The surface covered by this nanobody is made of helices and an adjoining loop on a transcriptional regulator from Betaproteobacteria. It mixes greasy and aromatic side chains with polar and charged ones.

Target sequence: MSQSSESVVTASTSTFEKTLLVVLGEASLEKPLLKLAKLMGALGYTVHDVRGGGSWGTRDALWEADRSIELKFICAPDVAHSMANAIIANYAEHFALSLYLSPVEVLRGHKF

Starting nanobody (VHH): QVQLQESGGGLVQAGGSLRLSCAASGSFFVVLDMGWYRQAPGKEREFVATISYGGSTNYADSVKGRFTISRDNAKNTVYLQMNSLKPEDTAVYYCAVETFNILTAEVEYPYWGQGTQVTVSS

Here is the predicted structure of the unmutated complex.
Amino acid sequence: MSQSSESVVTASTSTFEKTLLVVLGEASLEKPLLKLAKLMGALGYTVHDVRGGGSWGTRDALWEADRSIELKFICAPDVAHSMANAIIANYAEHFALSLYLSPVEVLRGHKF
Amino acid sequence: QVQLQESGGGLVQAGGSLRLSCAASGSFFVVLDMGWYRQAPGKEREFVATISYGGSTNYADSVKGRFTISRDNAKNTVYLQMNSLKPEDTAVYYCAVETFNILTAEVEYPYWGQGTQVTVSS
Repeated sequence: MSQSSESVVTASTSTFEKTLLVVLGEASLEKPLLKLAKLMGALGYTVHDVRGGGSWGTRDALWEADRSIELKFICAPDVAHSMANAIIANYAEHFALSLYLSPVEVLRGHKF
Repeated sequence: QVQLQESGGGLVQAGGSLRLSCAASGSFFVVLDMGWYRQAPGKEREFVATISYGGSTNYADSVKGRFTISRDNAKNTVYLQMNSLKPEDTAVYYCAVETFNILTAEVEYPYWGQGTQVTVSS
């Protein structure tokens, strides 16, 4: 029963390979980065308020009324890499931010 | 502000080929869409080809199958490979780019190059 159910579920549940781009940075970057991402082909996003720290210290913006955010984009690998490169090339020298990319599997490929 | 440098024009025999290049330079912008337009003497400037940041292309009917637009995003450069040239292709070819200004968060519609002459002799 479970083997048959797993086979049917697996056969009817397709996954698609996409790339997750995560941008951690100053809250002031939300509007310009979301606008840039839309123009470069991102179909959707999520935004979270976050706190964090690291080997270079705690990001004081979170703890002194200034906010940090996490932006997430799931898109085709080439779109995600192009966005990451554009953000690094144009923002990283002027603003505090960090980015990473991760492969992901999604269940509704056309939505990403 | 954005500066455009076009190259690759010249004189060529009908049936020949040329490759145009246009490089965008400057600070504080992302190049979005890029394209080529042309203007023959006494005529209005007309669309030739565009390419989006993601590589989607669009061509005027008069050049489909003969011209190929491409881009190198690392160099902010757009190319137009022109094959099977005809005397009707004689024109000044202009590069046009749409940019996103990273400081103002505004799209800045098109910057134009100075143009490069293409002359196709019979």

Residues are numbered sequentially along each chain, not by an antibody scheme. Every structure and every effect on binding described here comes from computation rather than experiment. Each variant carries substitutions in the binder's CDR loops, made on the best design so far, the incumbent, and is compared with it. The first incumbent is the starting design, which cannot be placed on the target with confidence.

## Variant 1: positions 53 and 100

There is reason to expect that changing tyrosine 53 to phenylalanine and phenylalanine 100 to arginine makes binding weaker. The first substitution removes a hydroxyl from CDR2, and the second trades a CDR3 ring for a positive charge. Neither design has a reliable pose, so contacts cannot explain the difference.

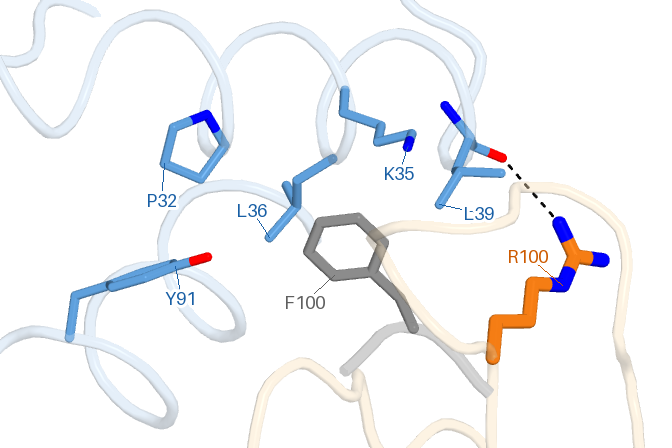
Phenylalanine 100 to arginine, with the old side chain in gray, the new one in orange, and target residues, including Lys35, Leu36 and Leu39, in blue. Only one of the repeated predictions is pictured each time, with dashes for its possible hydrogen bonds; a bond that most other predictions lack is treated as absent in the text.

## Variant 2: positions 32 and 100

Upon changing leucine 32 to phenylalanine and phenylalanine 100 to tyrosine, the complex is predicted to form less readily. Both side chains grow, one in CDR1 and one in CDR3. The binding geometry remains uncertain, and the two effects cannot be separated.

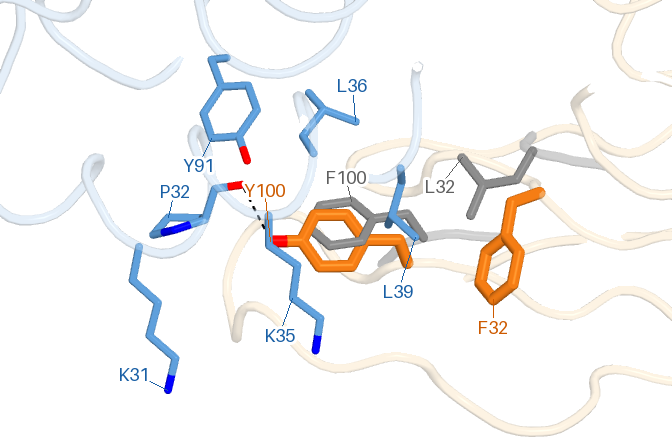
Leucine 32 to phenylalanine and phenylalanine 100 to tyrosine, with target Pro32, Lys35, Leu36 and Leu39.

## Variant 3: positions 103 and 106

Changing leucine 103 to phenylalanine and glutamate 106 to aspartate presumably makes the binder far superior to the incumbent in predicted binding. A credible pose now emerges. In CDR3, the new Phe103 rests against Phe95 in the target's loop, while Asp106 makes no lasting contact. Ring-against-ring packing is an attractive explanation, but the shorter acid could also influence the shape of CDR3, so neither earns sole credit. Both are carried forward.

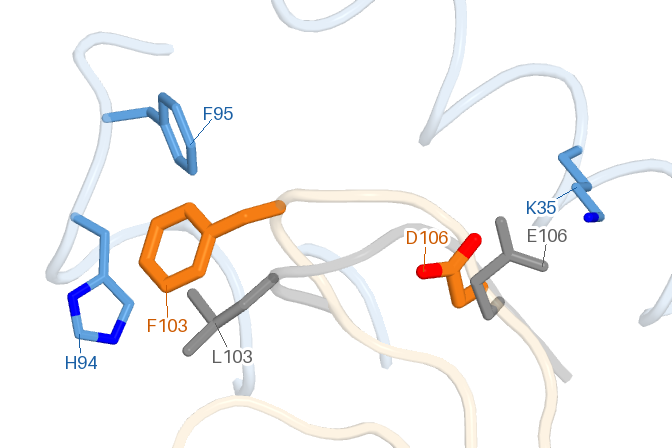
Leucine 103 to phenylalanine and glutamate 106 to aspartate, with target Lys35, His94 and Phe95.

## Variant 4: position 54

With glycine 54 changed to threonine, affinity is estimated to be close to the incumbent's. The glycine has no persistent contact, and the threonine only grazes target Met40 and Ser82. This part of CDR2 apparently has room for a small side chain but gains little from it. Glycine stays.

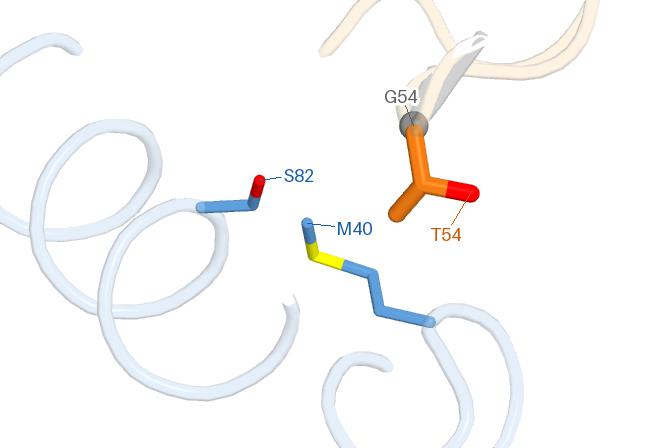
Glycine 54 to threonine, with target Met40 and Ser82.

## Variant 5: positions 53 and 105

With tyrosine 53 changed to asparagine and alanine 105 to glutamate, modelled binding seems far weaker than the incumbent's. In the incumbent, Tyr53 lies against target Met40, Ser82 and Ala86. Binder Ala105 sits against target Pro32 and Lys35, with a backbone hydrogen bond to the latter. The variant has no dependable pose. Asparagine offers less packing surface, and glutamate may fit poorly despite the nearby lysine; either could be responsible.

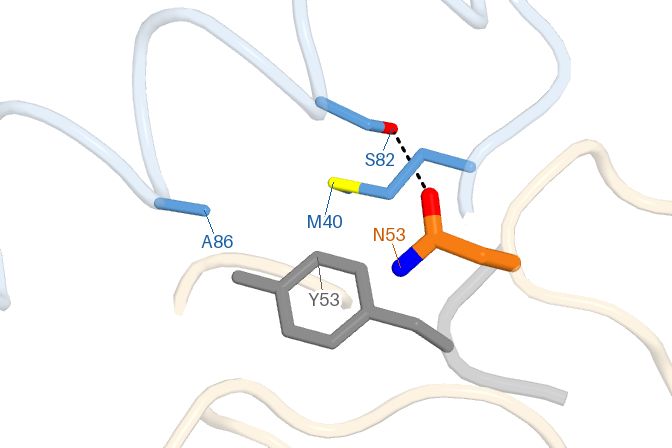
Tyrosine 53 to asparagine, with target Met40, Ser82 and Ala86.

## Variant 6: positions 102 and 105

Once isoleucine 102 is changed to asparagine and alanine 105 to glutamate, the nanobody is expected to become a far weaker binder. The incumbent's Ile102 nestles against target Asn90, Tyr91 and His94 and forms a backbone hydrogen bond with Tyr91. With polar replacements at both CDR3 positions, the pose becomes uncertain. Glutamate 105 is shared with the previous variant, which makes it a suspect, but it is not tested alone.

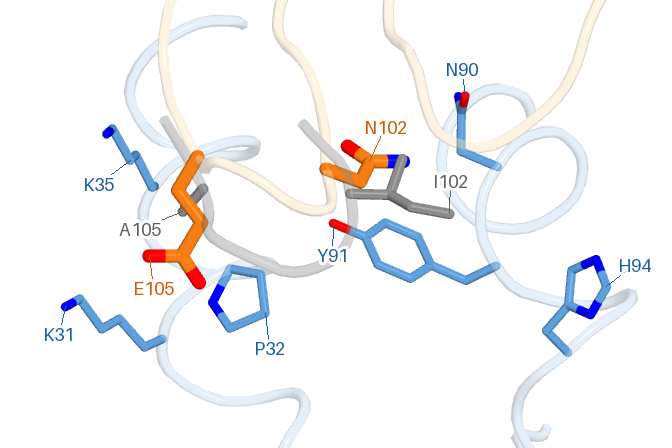
Isoleucine 102 to asparagine and alanine 105 to glutamate, with target Pro32, Lys35, Asn90, Tyr91 and His94.

## Variant 7: position 100

There is reason to expect that changing phenylalanine 100 to tryptophan makes binding far weaker. Binder Phe100 covers target Pro32, Lys35, Leu36 and Leu39, a largely nonpolar helical patch that includes lysine's hydrocarbon stem. With tryptophan, no trustworthy pose remains. The patch probably demands a close fit to a plain phenyl ring, a reading consistent with the earlier paired variants carrying arginine or tyrosine here.

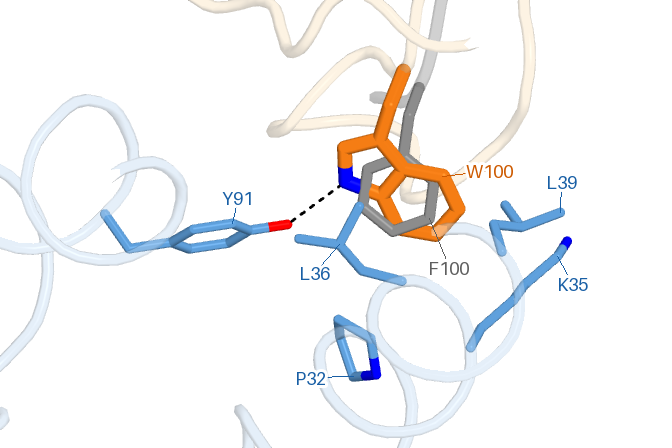
Phenylalanine 100 to tryptophan, with target Pro32, Lys35, Leu36 and Leu39.

## Variant 8: position 53

Upon changing tyrosine 53 to glutamate, the complex is predicted to form far less readily. The ring that covered target Met40, Ser82 and Ala86 is gone, and the binder can no longer be placed reliably. None of those residues offers a positive charge, so a carboxylate would likely give up water there for little return.

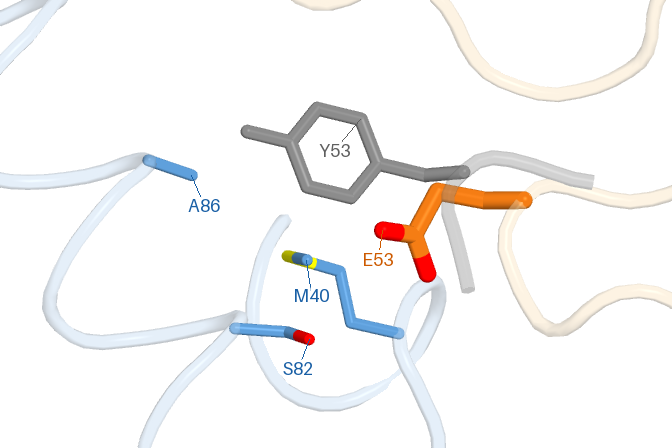
Tyrosine 53 to glutamate, with target Met40, Ser82 and Ala86.

## Variant 9: position 28

Changing phenylalanine 28 to glycine presumably makes the binder superior to the incumbent in predicted binding. This CDR1 ring leaned on target His94, whereas glycine keeps no regular contact. Elsewhere, binder Tyr53 gains a hydrogen bond to the backbone of target Ala86, and binder Ala105 stops packing against target Lys35. Removing the ring may let the nanobody settle at a more favorable angle: a residue that touches the target is not necessarily helping. Gly28 is carried forward.

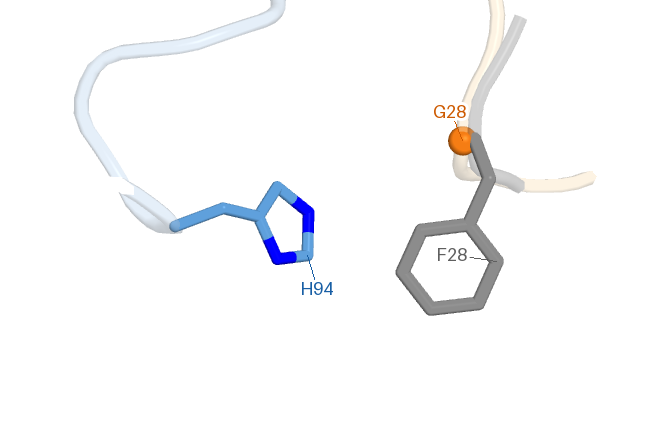
Phenylalanine 28 to glycine, with target His94.

## Variant 10: positions 53 and 102

With tyrosine 53 changed to aspartate and isoleucine 102 to valine, affinity is estimated to be far lower than the incumbent's. Both substitutions shrink residues that pack on the target, at Met40, Ser82 and Ala86 and at Asn90, Tyr91 and His94 respectively. No convincing pose survives. Aspartate echoes the glutamate result, but this pair cannot apportion the loss.

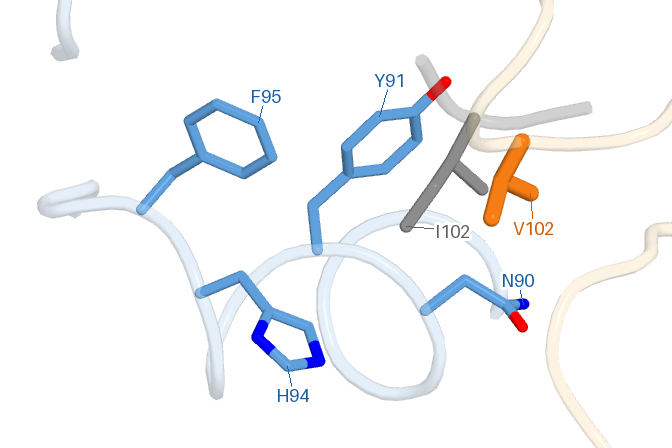
Isoleucine 102 to valine, with target Asn90, Tyr91, His94 and Phe95.

## Variant 11: position 53

With tyrosine 53 changed to leucine, modelled binding seems far weaker than the incumbent's. Leucine still packs against target Met40, but it loses Ser82 and Ala86, along with the hydrogen bond. Hydrophobicity alone therefore appears insufficient. The site probably needs tyrosine's length and flat shape to span these helical residues.

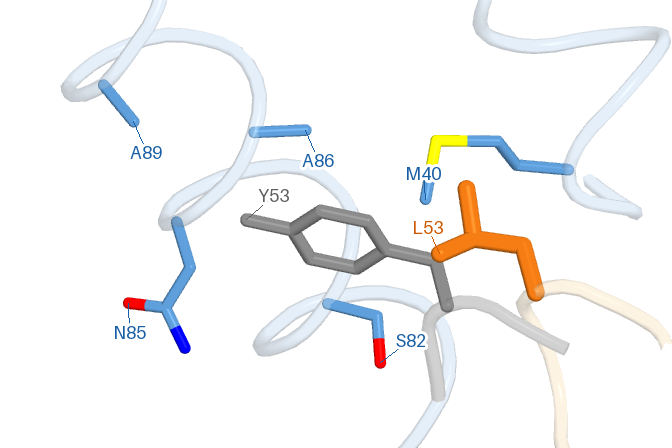
Tyrosine 53 to leucine, with target Met40, Ser82 and Ala86.

## Variant 12: position 54

Once glycine 54 is changed to leucine, the nanobody is expected to be neither a tighter nor a weaker binder. Glycine only brushes target Ser82, while leucine packs against Asp78, Val79 and Ser82. Meanwhile, binder Tyr53 loses its hydrogen bond to target Ala86. The gain and loss may cancel, so a broader footprint need not mean a better design. Glycine again stays.

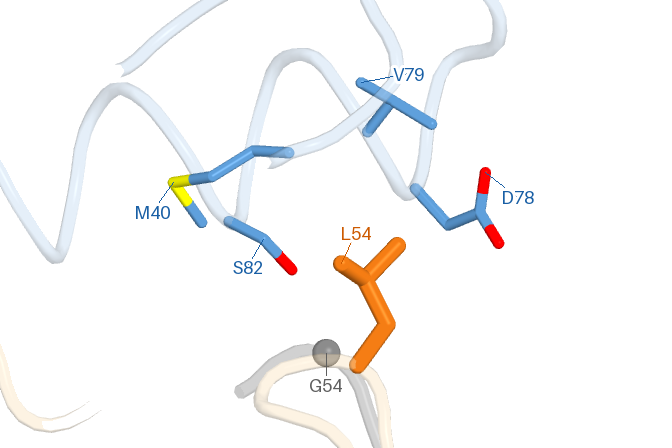
Glycine 54 to leucine, with target Met40, Asp78, Val79 and Ser82.

## Variant 13: positions 29 and 53

There is reason to expect that changing phenylalanine 29 to methionine and tyrosine 53 to arginine makes binding far weaker. The incumbent's Phe29 merely skims target Asn90, whereas its Tyr53 is well seated on target Met40, Ser82 and Ala86. The variant lacks a reliable pose. Arginine has length, but its flexibility and charge may suit that uncharged patch poorly; a contribution from methionine cannot be excluded.

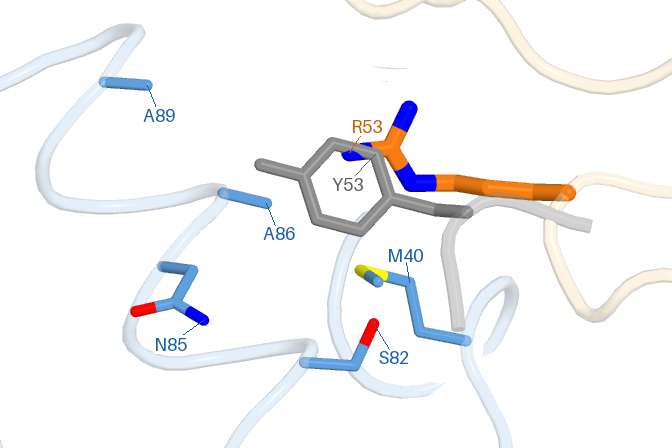
Tyrosine 53 to arginine, with target Met40, Ser82 and Ala86.

## Variant 14: position 102

Upon changing isoleucine 102 to proline, the complex is predicted to form far less readily. The isoleucine uses both its side chain, against target Asn90, Tyr91 and His94, and its backbone, bonded to Tyr91. Proline has less reach, restricts the backbone and lacks an amide hydrogen. Any of these could explain why the pose becomes uncertain.

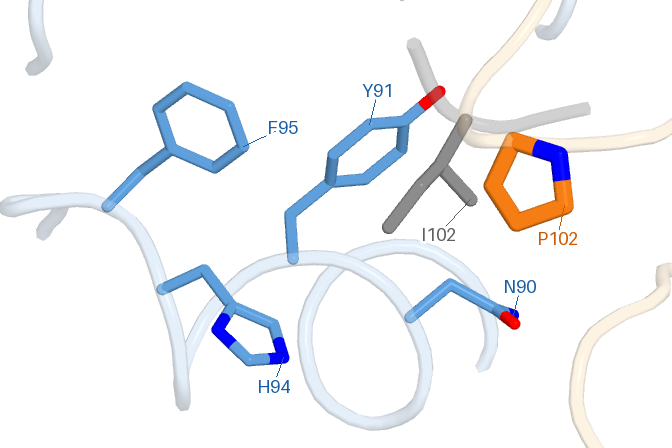
Isoleucine 102 to proline, with target Asn90, Tyr91, His94 and Phe95.

## Variant 15: positions 32 and 54

Changing leucine 32 to methionine and glycine 54 to proline presumably makes the binder far inferior to the incumbent in predicted binding. Binder Leu32 lightly touches target Leu36, Leu39 and Met40, and methionine packs more fully on the two leucines. Position 54 shifts its glancing contact from target Ser82 to Met40. However, binder Tyr53 loses its hydrogen bond, and binder Ile102 loses target His94. Since threonine and leucine are tolerated at 54, proline's backbone constraint is a plausible cause, though methionine may share the blame.

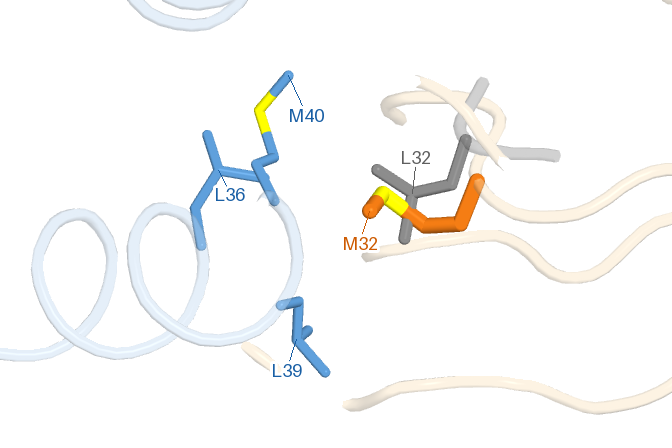
Leucine 32 to methionine, with target Leu36, Leu39 and Met40.

## Variant 16: position 102

With isoleucine 102 changed to valine, affinity is estimated to be far lower than the incumbent's. Valine keeps the packing on target Asn90 and Tyr91 and the backbone hydrogen bond, but no longer reaches His94. Binder Val30 also loses target Asn90, and binder Tyr53 loses both its packing and its hydrogen bond at target Ala86. Removing one methylene group seems to alter how all three CDRs are seated.

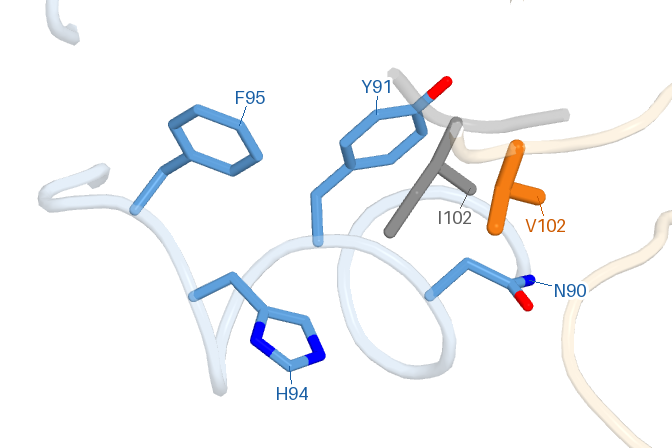
Isoleucine 102 to valine, with target Asn90, Tyr91, His94 and Phe95.

## What the target asks of a binder

The best design overall is variant 9, which combines phenylalanine 28 to glycine, leucine 103 to phenylalanine and glutamate 106 to aspartate. It is predicted to bind far better than the starting design, with moderate confidence in its modelled interface.

Final sequence: QVQLQESGGGLVQAGGSLRLSCAASGSGFVVLDMGWYRQAPGKEREFVATISYGGSTNYADSVKGRFTISRDNAKNTVYLQMNSLKPEDTAVYYCAVETFNIFTADVEYPYWGQGTQVTVSS

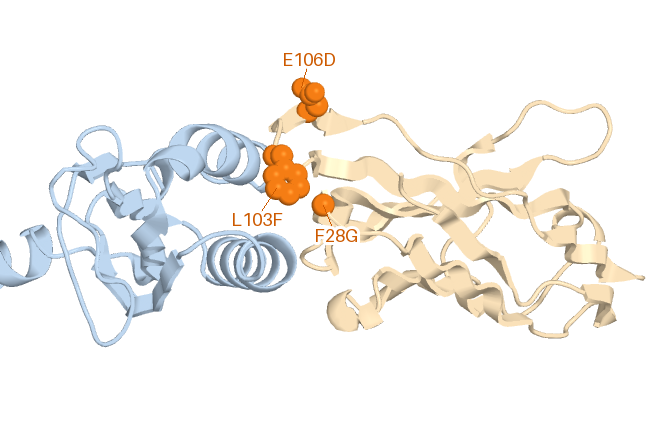
The whole final complex, with the target in pale blue, the binder in pale orange, and side chains that differ from the start as orange spheres.

The predictions favor an interface carried mainly by CDR3. They point to phenylalanine at 100 on the target's Pro32, Lys35, Leu36 and Leu39, and to isoleucine at 102 on Asn90, Tyr91 and His94. Binder Phe103 meets target His94 and Phe95, although its benefit is seen only together with Asp106. The small binder Ala105 rests on target Pro32, and backbone hydrogen bonds from binder positions 102 and 105 reach target Tyr91 and Lys35 respectively.

Outside CDR3, the predictions favor tyrosine at 53, spanning target Met40, Ser82 and Ala86, and glycine over phenylalanine at 28. Binder Val30 adds packing on target Leu36 and Asn90, while position 54 accepts threonine or leucine without expected gain.

They disfavor glutamate or leucine at 53, tryptophan at 100, and valine or proline at 102. Other charged or polar replacements at those positions, glutamate at 105 and proline at 54 also warrant caution, though that evidence comes only from paired substitutions. Above all, this surface appears to reward aromatic and nonpolar side chains of closely matched size and shape.